A histidine on a loop of the target, a pesticin C-terminal domain-containing protein from Serratia, sits where the CDR2 and CDR3 loops of a designed nanobody meet. CDR3 reaches on into neighbouring loops, while CDR1 lies along a helix bearing valines and arginines.

The target sequence is: MSEPTVERGKFTYDSEGNDSGKWNSRYLHWPEKHSGVTIGRGYDLKHRQREQVIRDLTGAGISQEKSELIAGGAKLTRDAARDFVRTHRGRVGEITIGQQILLFNRVYAEYERVAKRVYQRHAASESGYIPWDKLSSATREIITDMVYHGAAYIETYKSAARDNKEELINHIKENPRGDQKRRHDRINYLRNGK

The starting nanobody is: EVQLVESGGGLVQPGGSLRLSCAASGFDFDLYGLSWVRQAPGKGLEWVATIVPMFNSTDYVDSVQGRFTISRDNAKKSLYLQMNSLRAEDTAVYYCARASWKYYDDPGAIDKRGQGTLVTVSS

In silico complex, binder last:
């Protein structure tokens, strides 16, 4: 079998972690105070039931045993999530790069469908509205990234409605939800992308 | 247009119960974090509880865990907060709010809220 590849959402994949050093996302981590227990490229357990976590992880090729161990972090928040990561990171170990990619592809597709639906709902009344499938790929990817990250507002979708990159860029600058580096990266991606 | 209208506030004795309601319109009720936040006299906004419909999940500030229950009714586009075992420190104006599925526990991350309903817990 050929190695799995990131099918869509490379910007989001790259933004949600890396494969080396202190911040290697293939181990359990707790990225920041608003996060739950996290593994892979933004697979956040905060809102997922134990059974869903096990299905998602085994669907990505992670063993049943490791999946059950990770799923112990389901629904944990704040200090409990931090403490779980600290006490379980060594026992869990790492997932493989291929498993991380398969997990990401599964989850990204779900968020992409959500982004499309919410965009249509909130942007369709805007003058000059461009349907989702006709938006530039950079605009679609950044909307999806903002949904994936939890950083999207209703105004996000309205600002994207005309596929005018500067309108969405201005929205991102004025609405500083999330971390500064990622906002900067989104702006650069919009300016330099197709 | 997004509208959120709270009701159900009132005066109640310590140990009592109250049920808050929020009528919501103008947005996809199923996709957003839906929260209750409160503002005690002379204090800033405090996050109380959130339901995230997309994930069918709930979360609560530690001080209300086990006493308050957030719920929703999609058909009625309504959000509820059942408050039991009320204490004097629960006295506040309660706001229904729409928030990020991730940043909901930061009151600065609310993108819309209602005008609020007053809950007074006093003997």
């Amino acid at each position: 079998m050929s190695e799995p590849t990131v099918e869509r959402g490379k910007f989001t994949y790259d933004s949600e972690g890396n494969d080396s050093g202190k911040w290697n996302s293939r181990y359990l981590h707790w990225p920041e105070k608003h996060s739950g227990v996290t593994i892979g490229r933004g697979y956040d357990l905060k809102h997922r039931q134990r059974e869903q976590v096990i299905r998602d992880l085994t669907g990505a090729g992670i063993s049943q045993e490791k999946s059950e161990l990770i799923a112990g972090g389901a629904k944990l928040t704040r200090d409990a999530a931090r403490d779980f990561v600290r006490t379980h990171r060594g026992r869990v170990g790492e997932i493989t790069i291929g498993q991380q990619i398969l997990l990401f592809n599964r989850v990204y597709a779900e968020y992409e469908r959500v982004a499309k639906r919410v965009y249509q709902r909130h942007a369709a009344s805007e003058s000059g509205y461009i349907p989702w499938d006709k938006l530039s790929s950079a605009t679609r990817e950044i909307i999806t990234d903002m949904v994936y990250h939890g950083a999207a507002y209703i105004e996000t979708y309205k600002s994207a409605a005309r596929d005018n990159k500067e309108e969405l860029i201005n929205h991102i600058k004025e609405n500083p939800r999330g971390d500064q580096k990622r906002r900067h990266d989104r702006i650069n991606y919009l300016r330099n992308g197709k | 247009e997004v509208q959120l209208v709270e009701s159900g506030g009132g005066l109640v004795q310590p140990g009592g119960s109250l049920r808050l309601s929020c009528a919501a319109s103008g947005f996809d009720f199923d996709l957003y974090g839906l929260s209750w936040v409160r503002q005690a006299p002379g204090k800033g906004l405090e996050w109380v509880a959130t339901i995230v419909p997309m994930f069918n999940s709930t979360d609560y500030v530690d001080s209300v865990q086990g006493r308050f229950t957030i719920s929703r009714d999609n058909a009625k586009k309504s959000l509820y907060l059942q408050m039991n075992s009320l204490r004097a420190e629960d006295t506040a104006v309660y706001y229904c709010a729409r928030a990020s599925w991730k940043y909901y526990d930061d009151p600065g991350a609310i993108d819309k809220r209602g005008q609020g309903t007053l809950v007074t817990v006093s003997s």

That histidine is the target's H47, with numbering sequential along each chain rather than by an antibody scheme. Every structure and change in binding here is predicted, not measured. Each mutant is made from the running best and compared with it.

The first mutant, Y103F/Y104N in CDR3, is predicted to impair binding severely. Y103 normally lies among the target's H34, G150, R177 and G178 and hydrogen-bonds to H149, while Y104 rests against the target's K46 and H47. Losing the hydroxyl of one or the ring of the other could matter, but the mutant cannot be placed reliably enough to tell.

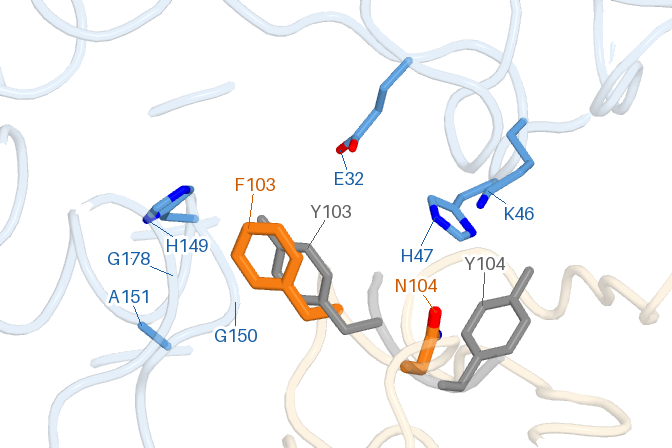
Y103F/Y104N, with old side chains in gray, new ones in orange and target residues, including K46, H47 and H149, in blue. Dashes in these pictures mark polar contacts in a single prediction; the text goes by what most predictions agree on, which may be fewer bonds.

S100N/W101Y, also in CDR3, comes out behind in the prediction. Both positions keep their hydrogen bonds to the target backbone, but N100 leaves the target's R177, and Y101 loses its H47 and H149. The smaller ring may not span the site as tryptophan does, though either substitution could be responsible.

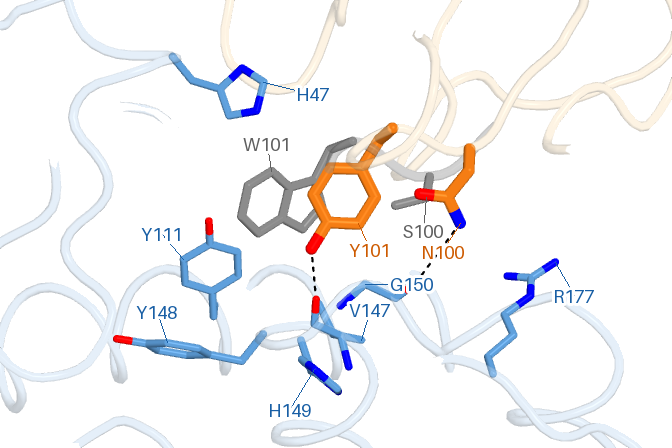
S100N/W101Y with the target's H47, V147, G150 and R177.

In CDR2, V52Q/D59W falls far behind in the prediction. W59 trades a salt bridge with the target's R78 for contact with its K46. Q52 only grazes the target's H47, which also loses its hydrogen bonds to the binder's S57 and W101. The lost charge pair and the looser hold on the histidine probably both count.

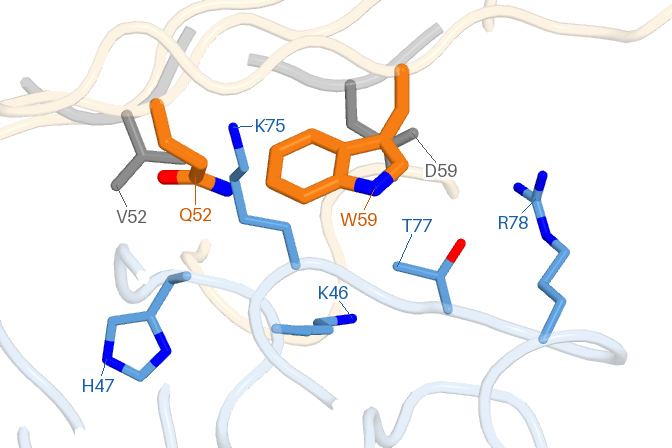
V52Q/D59W beside the target's K46, H47 and R78.

D30E in CDR1 leaves predicted binding about the same. The aspartate has no steady partner, and the longer glutamate just brushes the target's R117, apparently too lightly to matter.

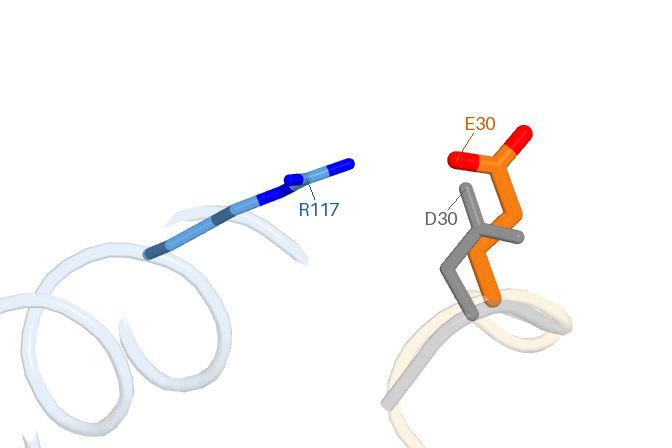
D30E and the target's R117.

F27E/D28W is predicted to improve binding and becomes the running best. The contacts do not explain why: position 27 gives up a backbone hydrogen bond to the target's R121, and position 28 a salt bridge to it. E27 only skims the target's R121 and H122, and W28 finds no lasting partner.

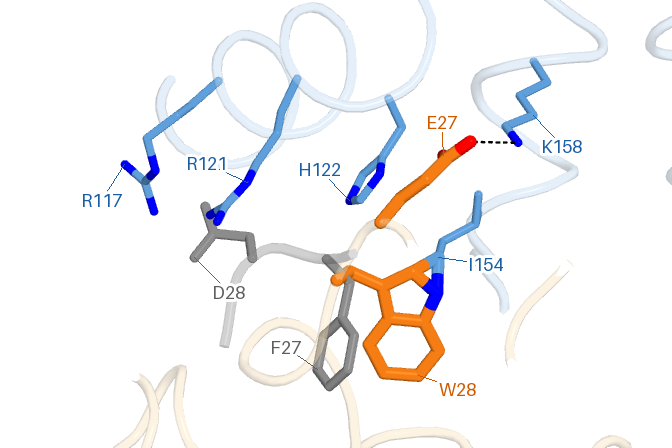
F27E/D28W near the target's R117, R121 and H122.

With W28D/A109S, the prediction hardly moves. The restored aspartate sits loosely by the target's V118, R121 and H122. In CDR3, S109 keeps alanine's hydrogen bond to the target's R177, as might be expected of a bond made through the binder's backbone.

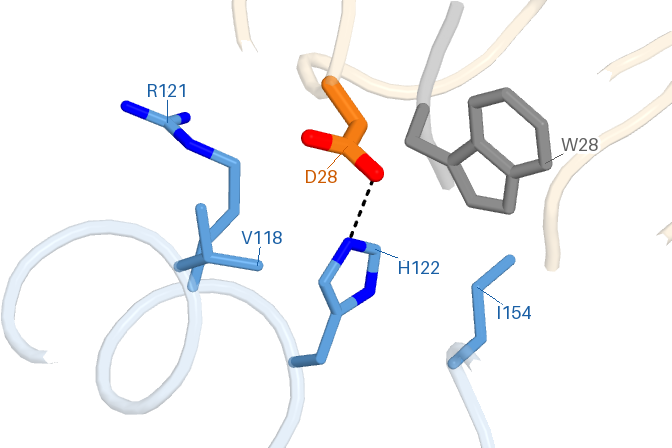
W28D with the target's V118, R121 and H122.

L31H also comes out level in the prediction. Leucine leans on the target's V118, and histidine keeps that contact while adding V114 and a hydrogen bond to Y157. The cost of burying a polar ring among valines may cancel the gain.

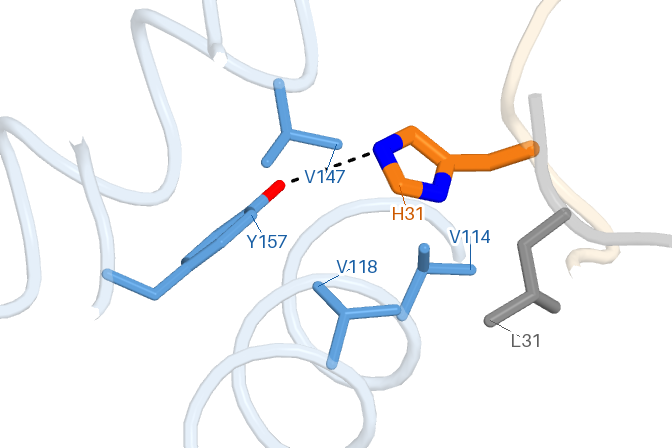
L31H among the target's V114, V118 and Y157, with the old binder laid onto the new pose.

D111E, late in CDR3, comes out ahead in the prediction and is carried forward. Glutamate stays against the target's Y153 and adds a hydrogen bond to the backbone of its I154, plausibly because an extra methylene gives the same charge more reach. Elsewhere, the binder's L31, K102 and Y103 gain contact with the target's R117, S35 and E32, respectively.

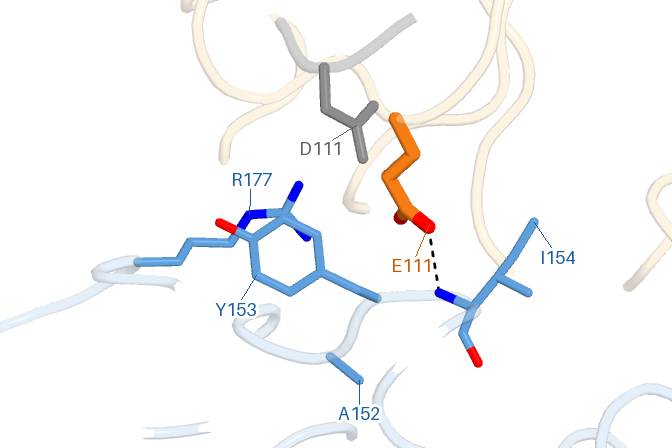
D111E beside the target's Y153 and I154.

S100D/Y103V is predicted to impair binding sharply. D100 loses serine's hydrogen bond to the target's G150 backbone and its contact with R177. Of the tyrosine's partners on the target, V103 retains only H34, giving up hydrogen bonds to E32 and H149. Between them, the binder's K102 loses its salt bridge to the target's E32, suggesting that this whole stretch is unsettled.

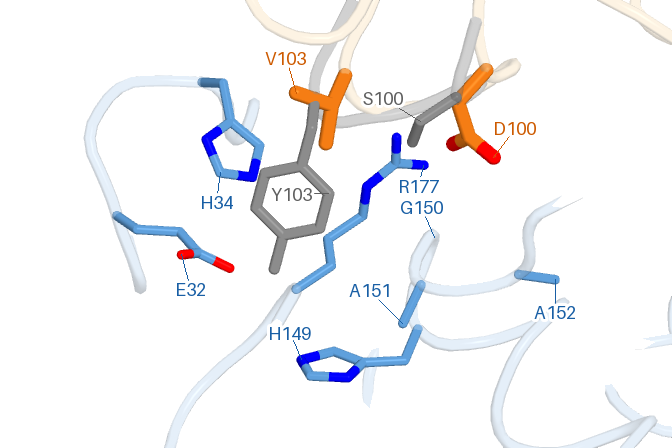
S100D/Y103V with the target's E32, H34, H149 and G150.

F29D makes little difference to predicted binding. Phenylalanine hardly reaches the target's R121, whereas aspartate hydrogen-bonds to its H122. Meanwhile, the binder's W101 and K102 shed some contact with the target's loops, which may offset the new bond.

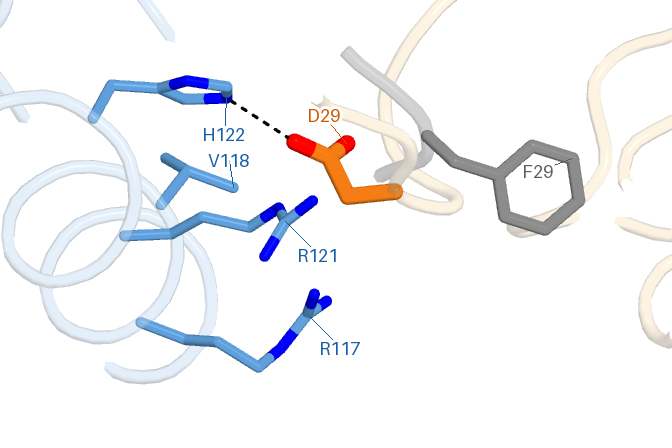
F29D near the target's R121 and H122.

The prediction puts S57G/S100L behind the running best. Glycine removes the CDR2 serine's hydrogen bonds to the target's H47 and K75. L100 touches the target's A151 and Y153 but lacks serine's bond to G150. Each substitution removes a bonding hydroxyl, so either could account for the drop.

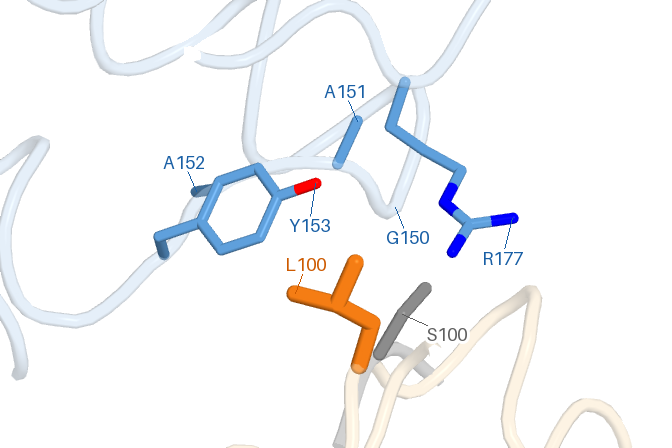
S100L with the target's G150, A151 and Y153.

Y32F in CDR1 is roughly neutral in the prediction. Tyrosine only brushes the target's A152, while phenylalanine settles among its V114, V118 and V147. An apolar ring seems well suited to these valines, so the contacts leave the lack of gain unexplained.

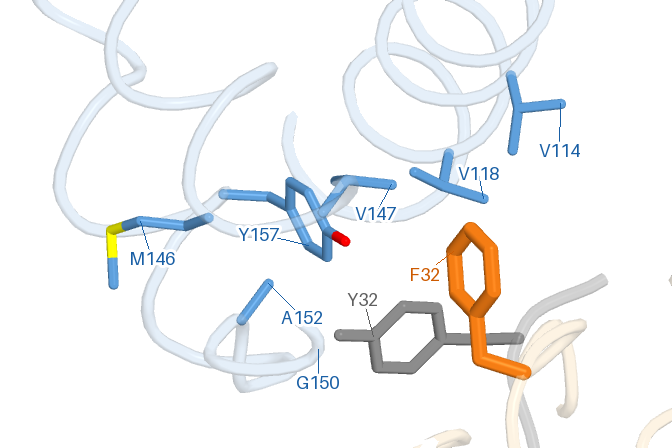
Y32F among the target's V114, V118 and V147.

S100Y comes out far behind in the prediction. The ring spreads over the target's G150, A151, Y153 and R177 and hydrogen-bonds to Y153, yet serine's bond to the G150 backbone is gone. This mutant isolates position 100 and suggests that it needs a very small polar side chain. That would fit the paired mutants too, including the one in which the larger asparagine keeps the bond.

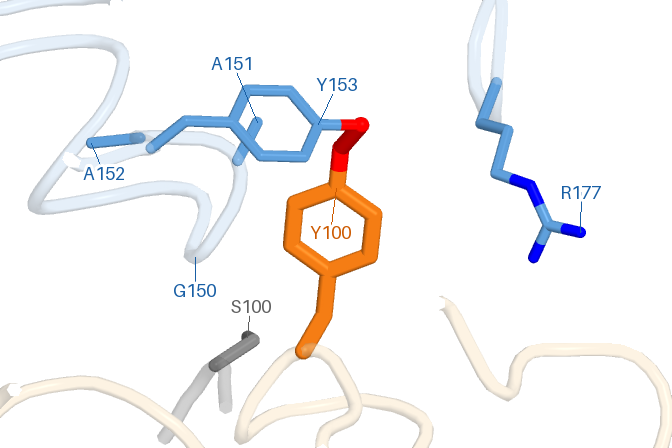
S100Y beside the target's G150, Y153 and R177.

W28D/F29D is predicted to improve binding and takes over as the running best. D29 now forms salt bridges with the target's R117 and R121, plus a backbone hydrogen bond to R117, while D28 has no steady partner. F29D alone is neutral, as is W28D alongside A109S, so the benefit seems to need the combination. Removing the tryptophan may let CDR1 turn D29 toward the arginines.

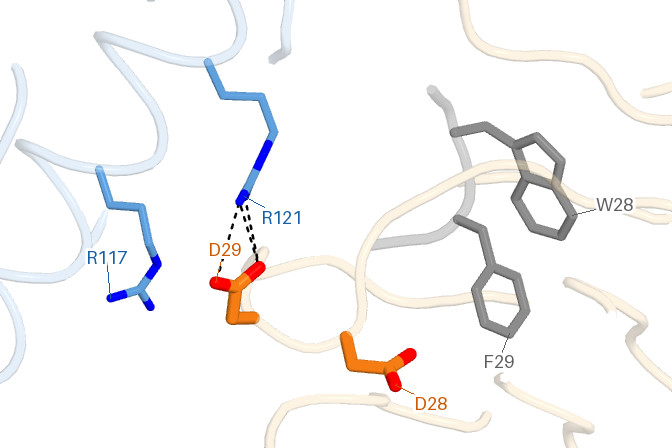
W28D/F29D with the target's R117 and R121, the old binder laid onto the new pose.

Back in CDR3, W101N is predicted to impair binding. The backbone hydrogen bond to the target's H47 survives, but the side chain no longer presses against H47 and G150 or bonds to the V147 backbone. Asparagine is probably too short to bridge these parts of the target as the indole does.

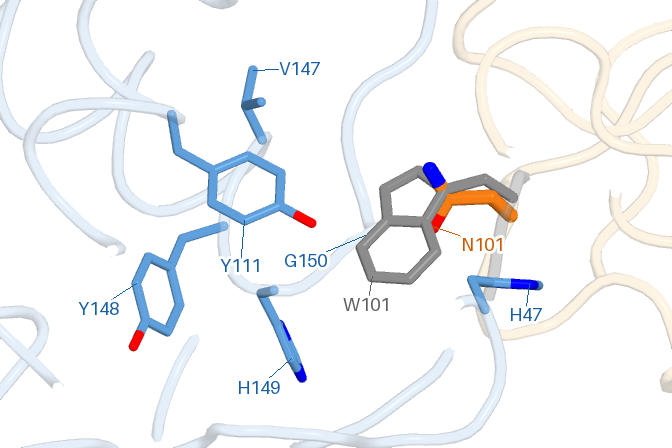
W101N with the target's H47, V147 and G150.

D30N/F55N lands far behind in the prediction. In the running best, D30 touches the target's V118 and hydrogen-bonds to its H122. N30 does neither, and the neighbouring D29 loses part of its hold on the target's R117. N55 still meets the target's H47, but without an aromatic face. The lost charge, the lost ring or both could be to blame.

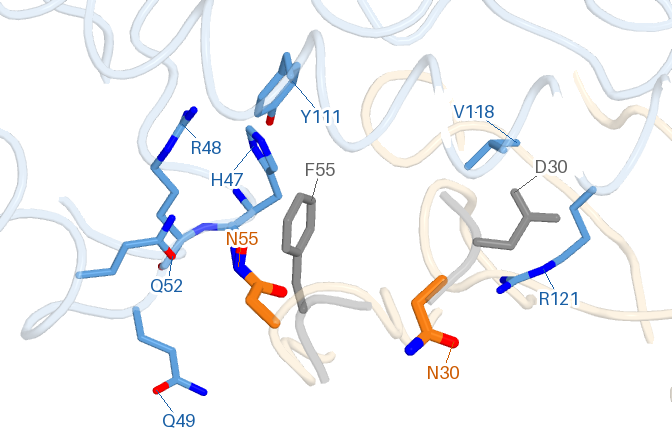
D30N/F55N with the target's H47, V118 and R121.

Y103A comes out behind in the prediction. Alanine still touches the target's H34, but loses hydrogen bonds to E32 and H149 and contact with G150 and G178. Tyrosine appears to supply both bulk and a polar tip here, consistent with the paired mutants carrying phenylalanine or valine.

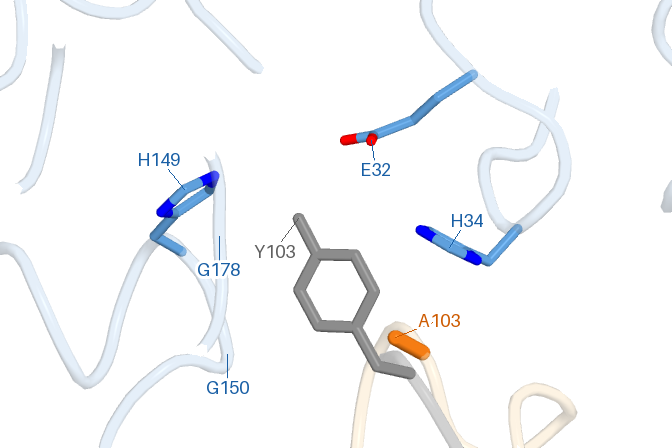
Y103A among the target's E32, H34 and H149.

K102S is predicted to impair binding. Lysine forms a salt bridge with the target's E32, whereas serine makes only glancing contacts with the surrounding loops. The adjacent Y103 also sits less closely against that glutamate. A long, positively charged side chain seems to be what this position needs.

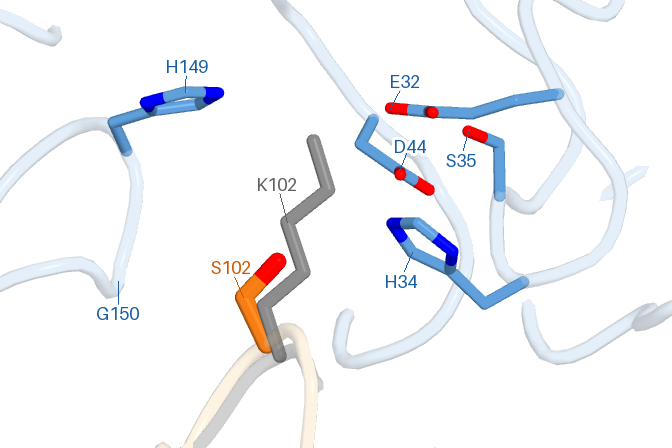
K102S near the target's E32, H34 and H149.

The best design overall is the one reached with W28D/F29D. Because position 28 is back to aspartate, it differs from the start only by F27E/F29D/D111E. It comes out far ahead of the starting nanobody in the prediction, with a confidently modelled interface.

Its sequence is: EVQLVESGGGLVQPGGSLRLSCAASGEDDDLYGLSWVRQAPGKGLEWVATIVPMFNSTDYVDSVQGRFTISRDNAKKSLYLQMNSLRAEDTAVYYCARASWKYYDDPGAIEKRGQGTLVTVSS

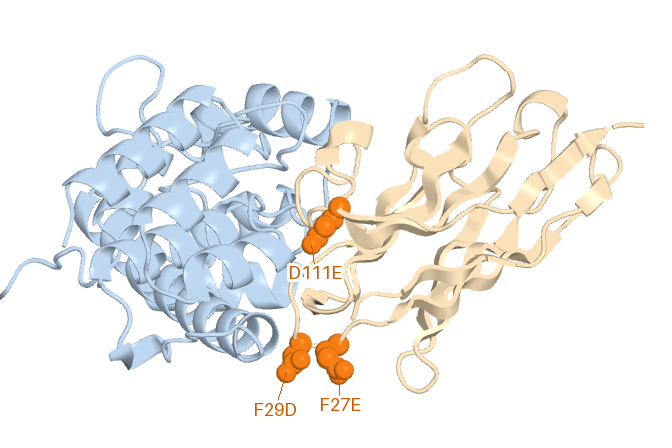
The whole final complex, with the target in pale blue, the binder in pale orange and the side chains that differ from the start as orange spheres.

Against this target, the predictions favor keeping the core of CDR3 intact. That means a small S100 bonded to the target's G150, a broad W101 spanning its H47 and V147, a positive K102 for its E32, and a Y103 that reaches its E32 and H149. Paired mutants also support, less directly, keeping the binder's V52, F55, S57 and Y104 around the target's H47, and D59 opposite its R78.

The predicted gains lie around that core. They favor an acidic CDR1 facing the target's R117, R121 and H122, with D29 accompanied by D28, and a glutamate at binder position 111 long enough to reach the target's I154 backbone. Binder positions 31 and 32 tolerate the substitutions tried, though extra contacts there bring no predicted benefit. What the predictions argue against is adding bulk at position 100, shrinking the aromatics at 101 and 103, or removing the charge at 102.